Scientist: The target is a MoaD/ThiS family protein from Thermogladius: MLEVYIKAYGVLGDYVREGRYTFREGVTVRELVETLVPLEVRRRFSIVVFVNDEPAPESRVVYNGDRVVLLPPSSGG

The starting design is an 83-residue minibinder: PSEEYRRLTEVGEASPEVAEEFLSLIEAGERREARELVRRVAESGKVSPEQARALFRAADDELLLNHAIYLFYEVLDRRRRAQ

Where do they meet?

Colleague: The target offers a strand surface bearing Tyr9, Val48, Phe50, Val69 and Leu71, with charged residues and the Pro72 to Gly76 loop alongside. The binder lays helix 5 across those strands, while helices 2 and 3 reach the loops. All structures and binding effects here are computed predictions, not experimental findings.

Scientist: Call the best design so far the template. What does E74Q do?

Colleague: It is predicted to diminish binding greatly. Glu74, on helix 5, forms a salt bridge with target Arg67 and both packs against and hydrogen-bonds to target Tyr9. Glutamine keeps only the hydrogen bond, and binder Tyr70 also loses its bond to Arg67. The negative charge probably matters.

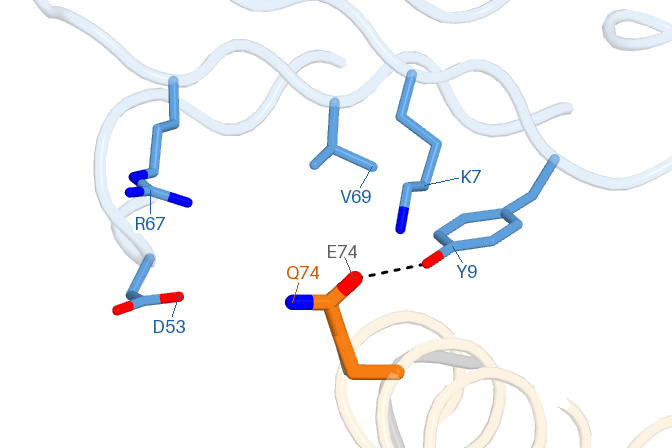
E74Q near target Tyr9 and Arg67, with the old side chain gray, the new one orange and target residues blue. Each close-up shows one of several predicted models, with close polar atoms joined by dashes; the text goes by what most predictions agree on, which may be fewer bonds.

Scientist: And I26N/Y73I?

Colleague: That pair is predicted to be very harmful. In the template, Ile26 on helix 2 rests against target Ser74, and Tyr73 on helix 5 covers target Tyr9, Gly10 and Pro72. The variant cannot be placed reliably. Isoleucine may be a poor substitute for the broad ring, but either mutation could be responsible.

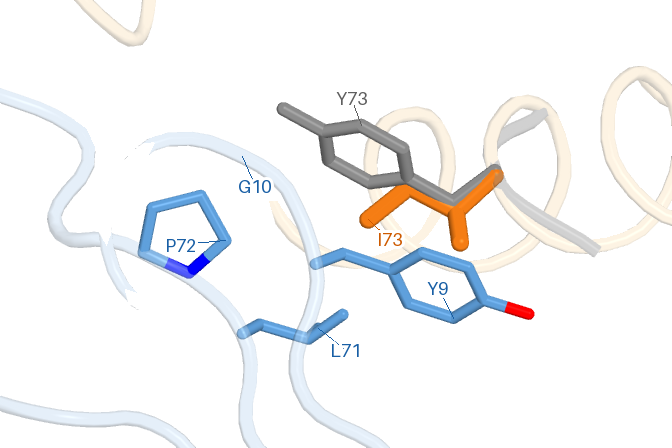
Y73I laid onto the template's pose, near target Tyr9, Gly10 and Pro72.

Scientist: What about G29F/Y70N?

Colleague: Predicted binding falls steeply, and the binder's position becomes uncertain. Its Tyr70, on helix 5, normally lies against target Phe50, Val69 and Leu71 and hydrogen-bonds to Asp53 and Arg67. Asparagine probably cannot fill that space, though phenylalanine might also crowd the binder loop where Gly29 skims target Ser74 to Gly76.

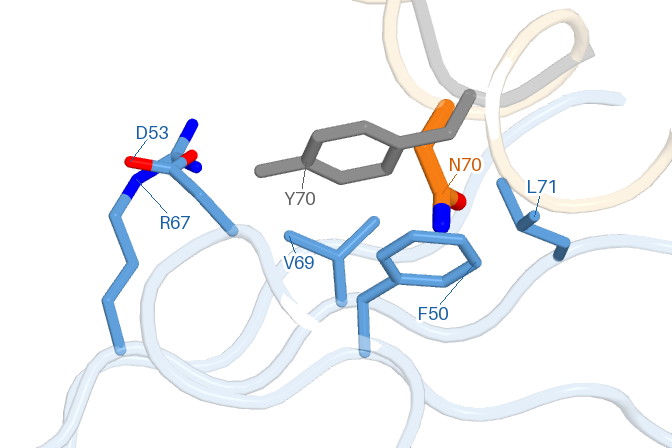
Y70N laid onto the template's pose, near target Phe50, Val69 and Leu71.

Scientist: How does R31Q/Y70S fare?

Colleague: It is predicted to diminish binding sharply, with no dependable pose. It replaces both the Tyr70 ring and helix 3's Arg31, which hydrogen-bonds to target Ser74. A small polar serine plausibly leaves the hydrophobic patch uncovered, but the two effects cannot be separated.

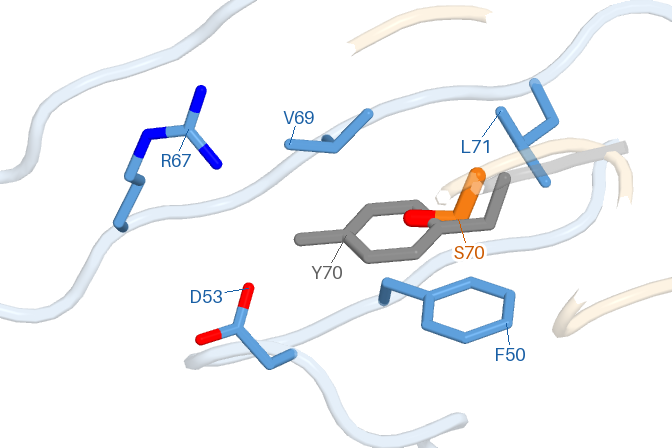
Y70S laid onto the template's pose, near target Phe50, Asp53 and Val69.

Scientist: What happens with E62Q?

Colleague: This mutation is predicted to boost binding, and it enters the template. Glu62, on helix 5, only grazes target Ser74, whereas glutamine's neutral amide hydrogen-bonds to it. That apparently outweighs the loss of binder Tyr70's bond to target Arg67.

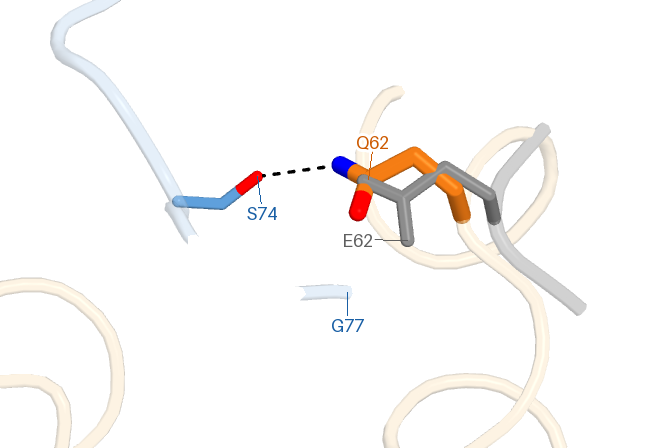
E62Q beside target Ser74 and Gly77.

Scientist: And H67Y/Y70F?

Colleague: The pair is predicted to be harmless but no improvement, so the template stays. On helix 5, Tyr67 meets target Phe50 and Pro55 just as histidine does. Phe70 keeps contact with target Phe50, Asp53 and Val69, giving up Leu71 and the hydrogen bond to Asp53. The ring seems more important than its hydroxyl.

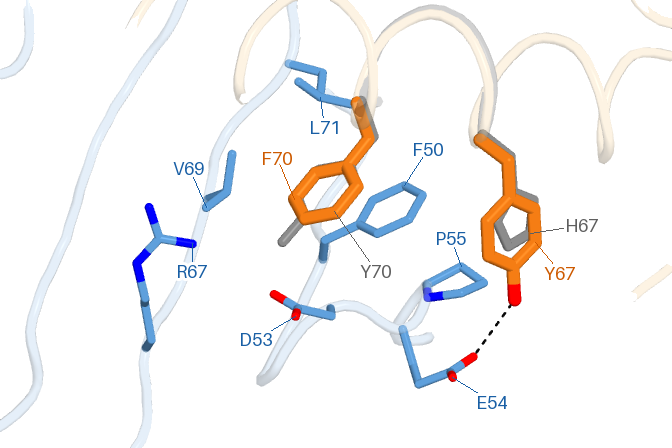
H67Y/Y70F near target Phe50, Asp53, Pro55 and Val69.

Scientist: What of I26V/H67Y?

Colleague: Predicted binding is about unchanged, and neither mutation is kept. The shorter Val26 only brushes target Ser74 and Ser75, while Tyr67 preserves histidine's contacts. Close packing by binder Ile26 therefore looks dispensable.

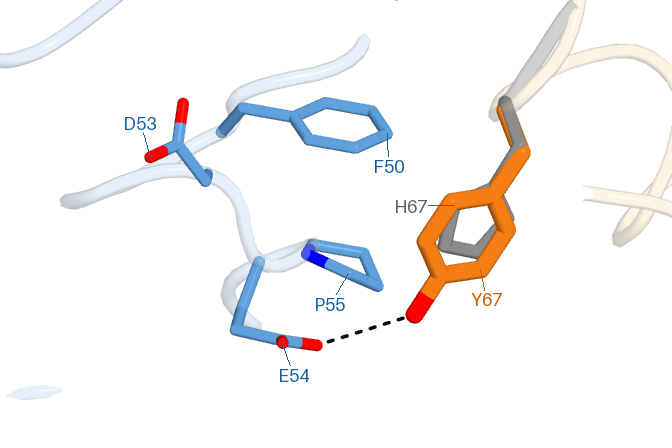
H67Y beside target Phe50 and Pro55.

Scientist: And E27L/H67Y?

Colleague: This variant is predicted to be neutral, leaving the template as it is. On helix 2, Glu27 lies against target Pro72, while leucine merely skims Pro73. Tyr67 again matches histidine, and contact with target Leu71 passes from binder Ile69 to Tyr73, perhaps an even trade.

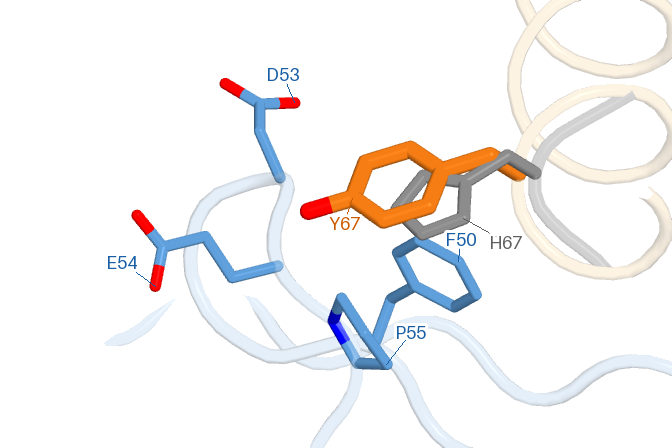
H67Y near target Phe50, Glu54 and Pro55.

Scientist: How about Y73I/R81L?

Colleague: It is predicted to be severely harmful, and no trustworthy pose emerges. Helix 5 loses the Tyr73 ring and Arg81, which pairs with target Glu18 despite sitting near the like-charged Lys7. Both variants containing Y73I fare badly, which implicates the ring without isolating it.

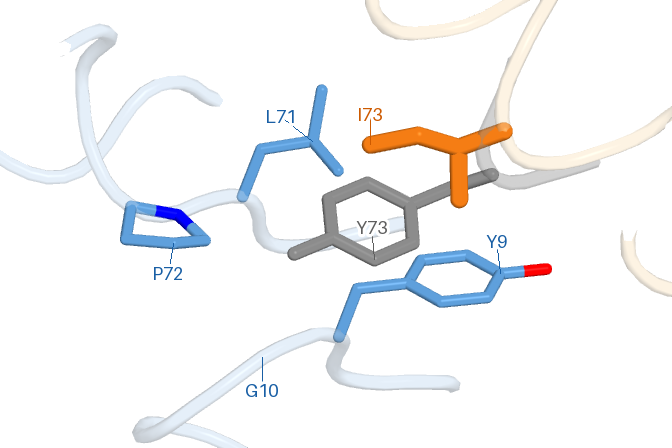
Y73I near target Tyr9, Gly10 and Pro72.

Scientist: What does Y5Q/E27L do?

Colleague: It is predicted to be helpful, and both mutations join the template. Position 5, on helix 1, has no lasting target contact before or after. Leu27 trades glutamate's packing against target Pro72 for light touches along that loop, and binder Tyr73 gains target Leu71. Tyr73 gains that in the neutral E27L/H67Y too, so the contacts do not clearly explain the improvement.

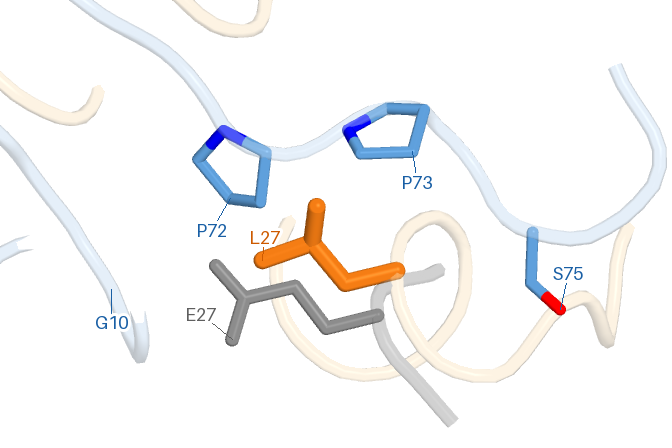
E27L beside target Pro72, Pro73 and Ser75.

Scientist: And L27E/Y70R?

Colleague: Together they are predicted to diminish binding. Arg70 forms a salt bridge with target Asp53 but abandons Val69 and Leu71. Binder Tyr73 also loses target Leu71, and binder Glu74 its hydrogen bond to target Tyr9. Position 27 touches lightly either way. The charge pair seemingly cannot repay the lost packing, though the reversion may contribute.

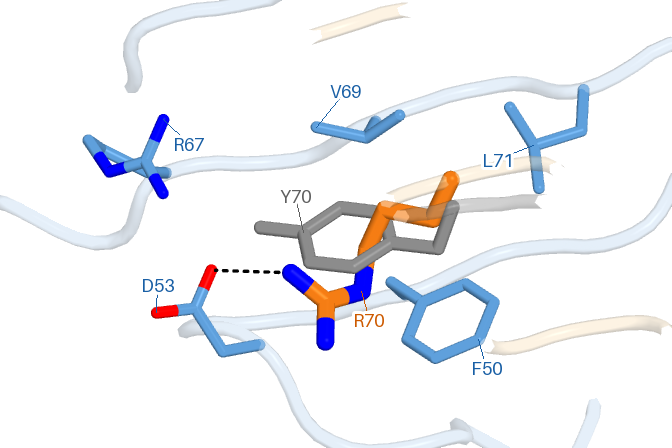
Y70R near target Phe50, Asp53 and Arg67.

Scientist: What about Y70I/E74F?

Colleague: Expected binding drops drastically, and the binder has no reliable placement. Isoleucine is hydrophobic but lacks the flat ring, while Phe74 cannot form a salt bridge with target Arg67. Given E74Q, losing that charge alone might explain much of the drop.

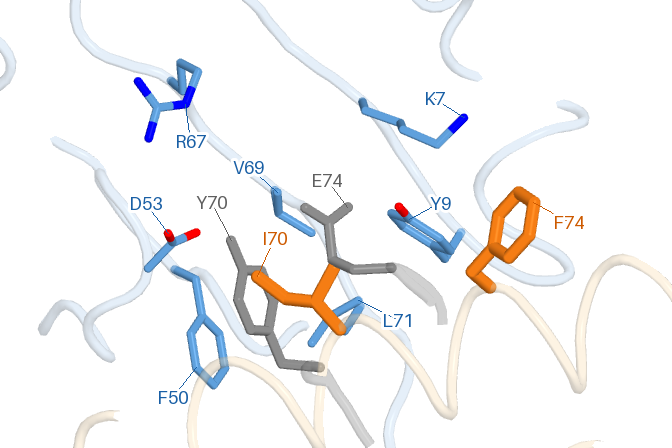
Y70I/E74F near target Tyr9, Phe50 and Arg67.

Scientist: How does I26Y/A28S compare?

Colleague: It is predicted to be harmful. On helix 2, either residue at 26 only grazes target Ser74, and position 28 makes no steady contact. Yet binder Gln62 loses its hydrogen bond to Ser74, and binder Asn66 and Ile69 lose their packing against target Phe50 and Ser74, respectively. The bulky tyrosine may shift the fit.

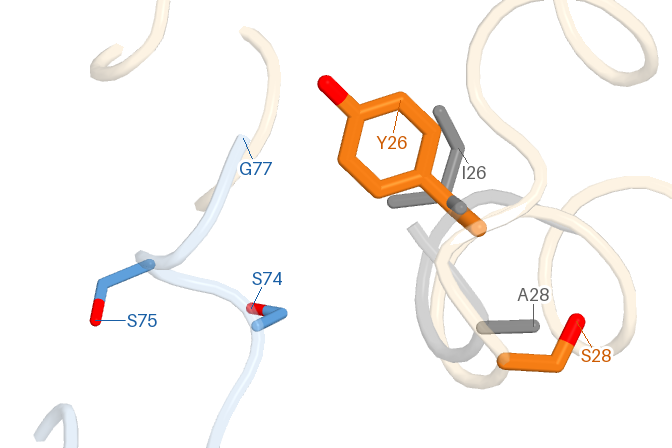
I26Y/A28S near target Ser74, Ser75 and Gly77.

Scientist: And L27Y/L65Y?

Colleague: This variant is predicted to diminish binding. Unlike leucine, Tyr27 packs against target Pro72 and Ser74 and hydrogen-bonds to the Pro72 backbone. Position 65, on helix 5, meets Ser74 either way. However, binder Gln62, Asn66 and Ile69 lose the same contacts as in the previous variant, suggesting that a local gain disturbs the wider fit.

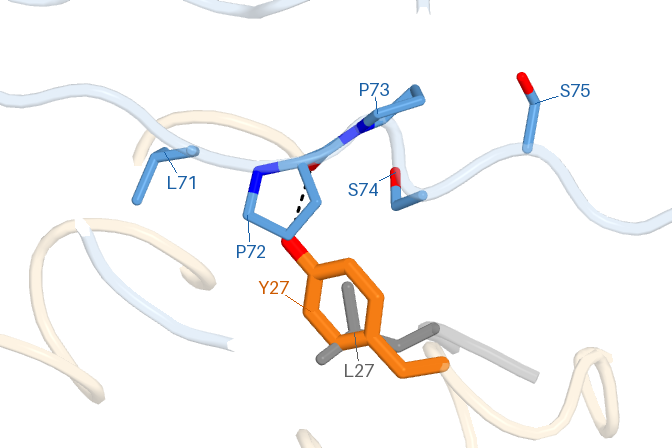
L27Y beside target Pro72 and Ser74.

Scientist: What happens with L8F/Y70F?

Colleague: The pair is predicted to boost binding and is carried into the template. Position 8, on helix 1, has no stable target contact with either residue. Phe70 retains target Phe50, Asp53 and Val69 but loses Leu71 and tyrosine's hydrogen bonds. These contacts do not explain the gain. Phe8 might improve the binder's own packing, but it is never tested alone.

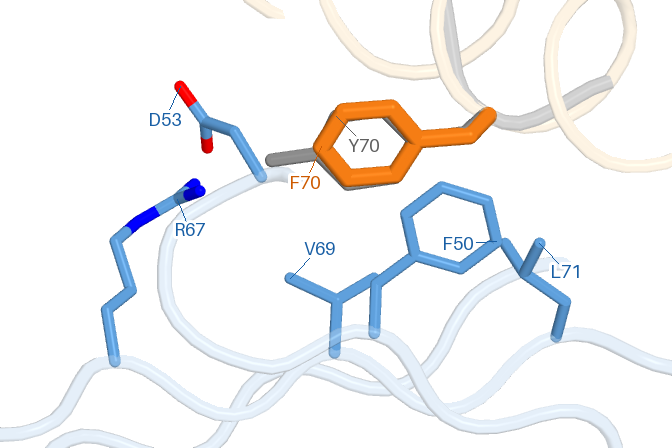
Y70F near target Phe50, Asp53 and Val69.

Scientist: And L27M?

Colleague: It is predicted to leave binding about the same and is not adopted. Leucine brushes target Pro72 and Pro73, whereas flexible methionine settles against Ser74. Binder Tyr73 meanwhile loses target Pro72, possibly cancelling any benefit.

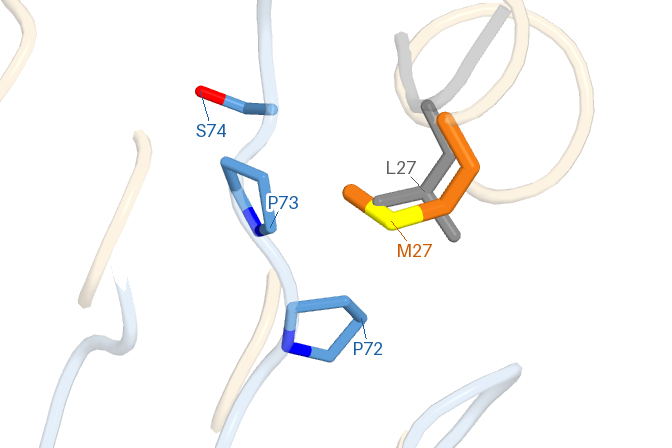
L27M beside target Pro72, Pro73 and Ser74.

Scientist: Which design is best overall?

Colleague: The one carrying Y5Q/L8F/E27L/E62Q/Y70F, predicted to bind far better than the start, with a confidently modelled interface: PSEEQRRFTEVGEASPEVAEEFLSLILAGERREARELVRRVAESGKVSPEQARALFRAADDQLLLNHAIFLFYEVLDRRRRAQ

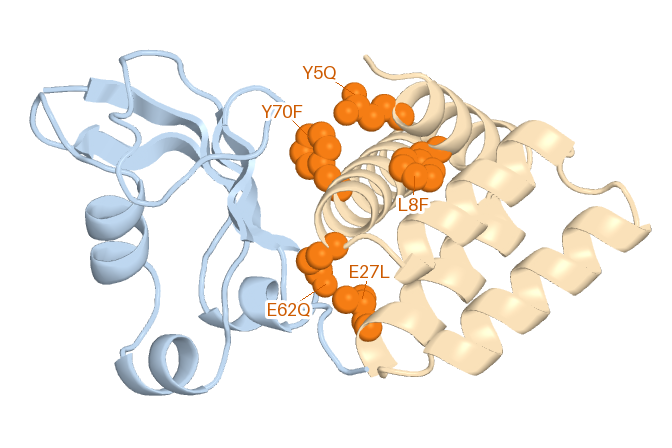
The final complex, with the target pale blue, the binder pale orange and side chains that differ from the start as orange spheres.

Scientist: So what does this target want from a binder?

Colleague: The predictions favor an interface carried by helix 5, with an aromatic ring at 70 over target Phe50 and Val69, and Tyr73 across target Tyr9, Gly10, Leu71 and Pro72. Histidine or tyrosine suits position 67, while binder Asn66 and Ile69 extend the packing.

Single mutations give the clearest support to Glu74, paired with target Arg67, and Gln62, hydrogen-bonded to target Ser74. Binder Asp77 and Arg81 add salt bridges to target Lys7 and Glu18, though neither is tested alone. Leucine or methionine fits at 27, and helix 1 may matter without steady contact.

The predictions disfavor neutralizing Glu74. From paired mutations, they also argue against removing the rings at 70 or 73, and against adding bulky tyrosines beside the target's Ser74 loop.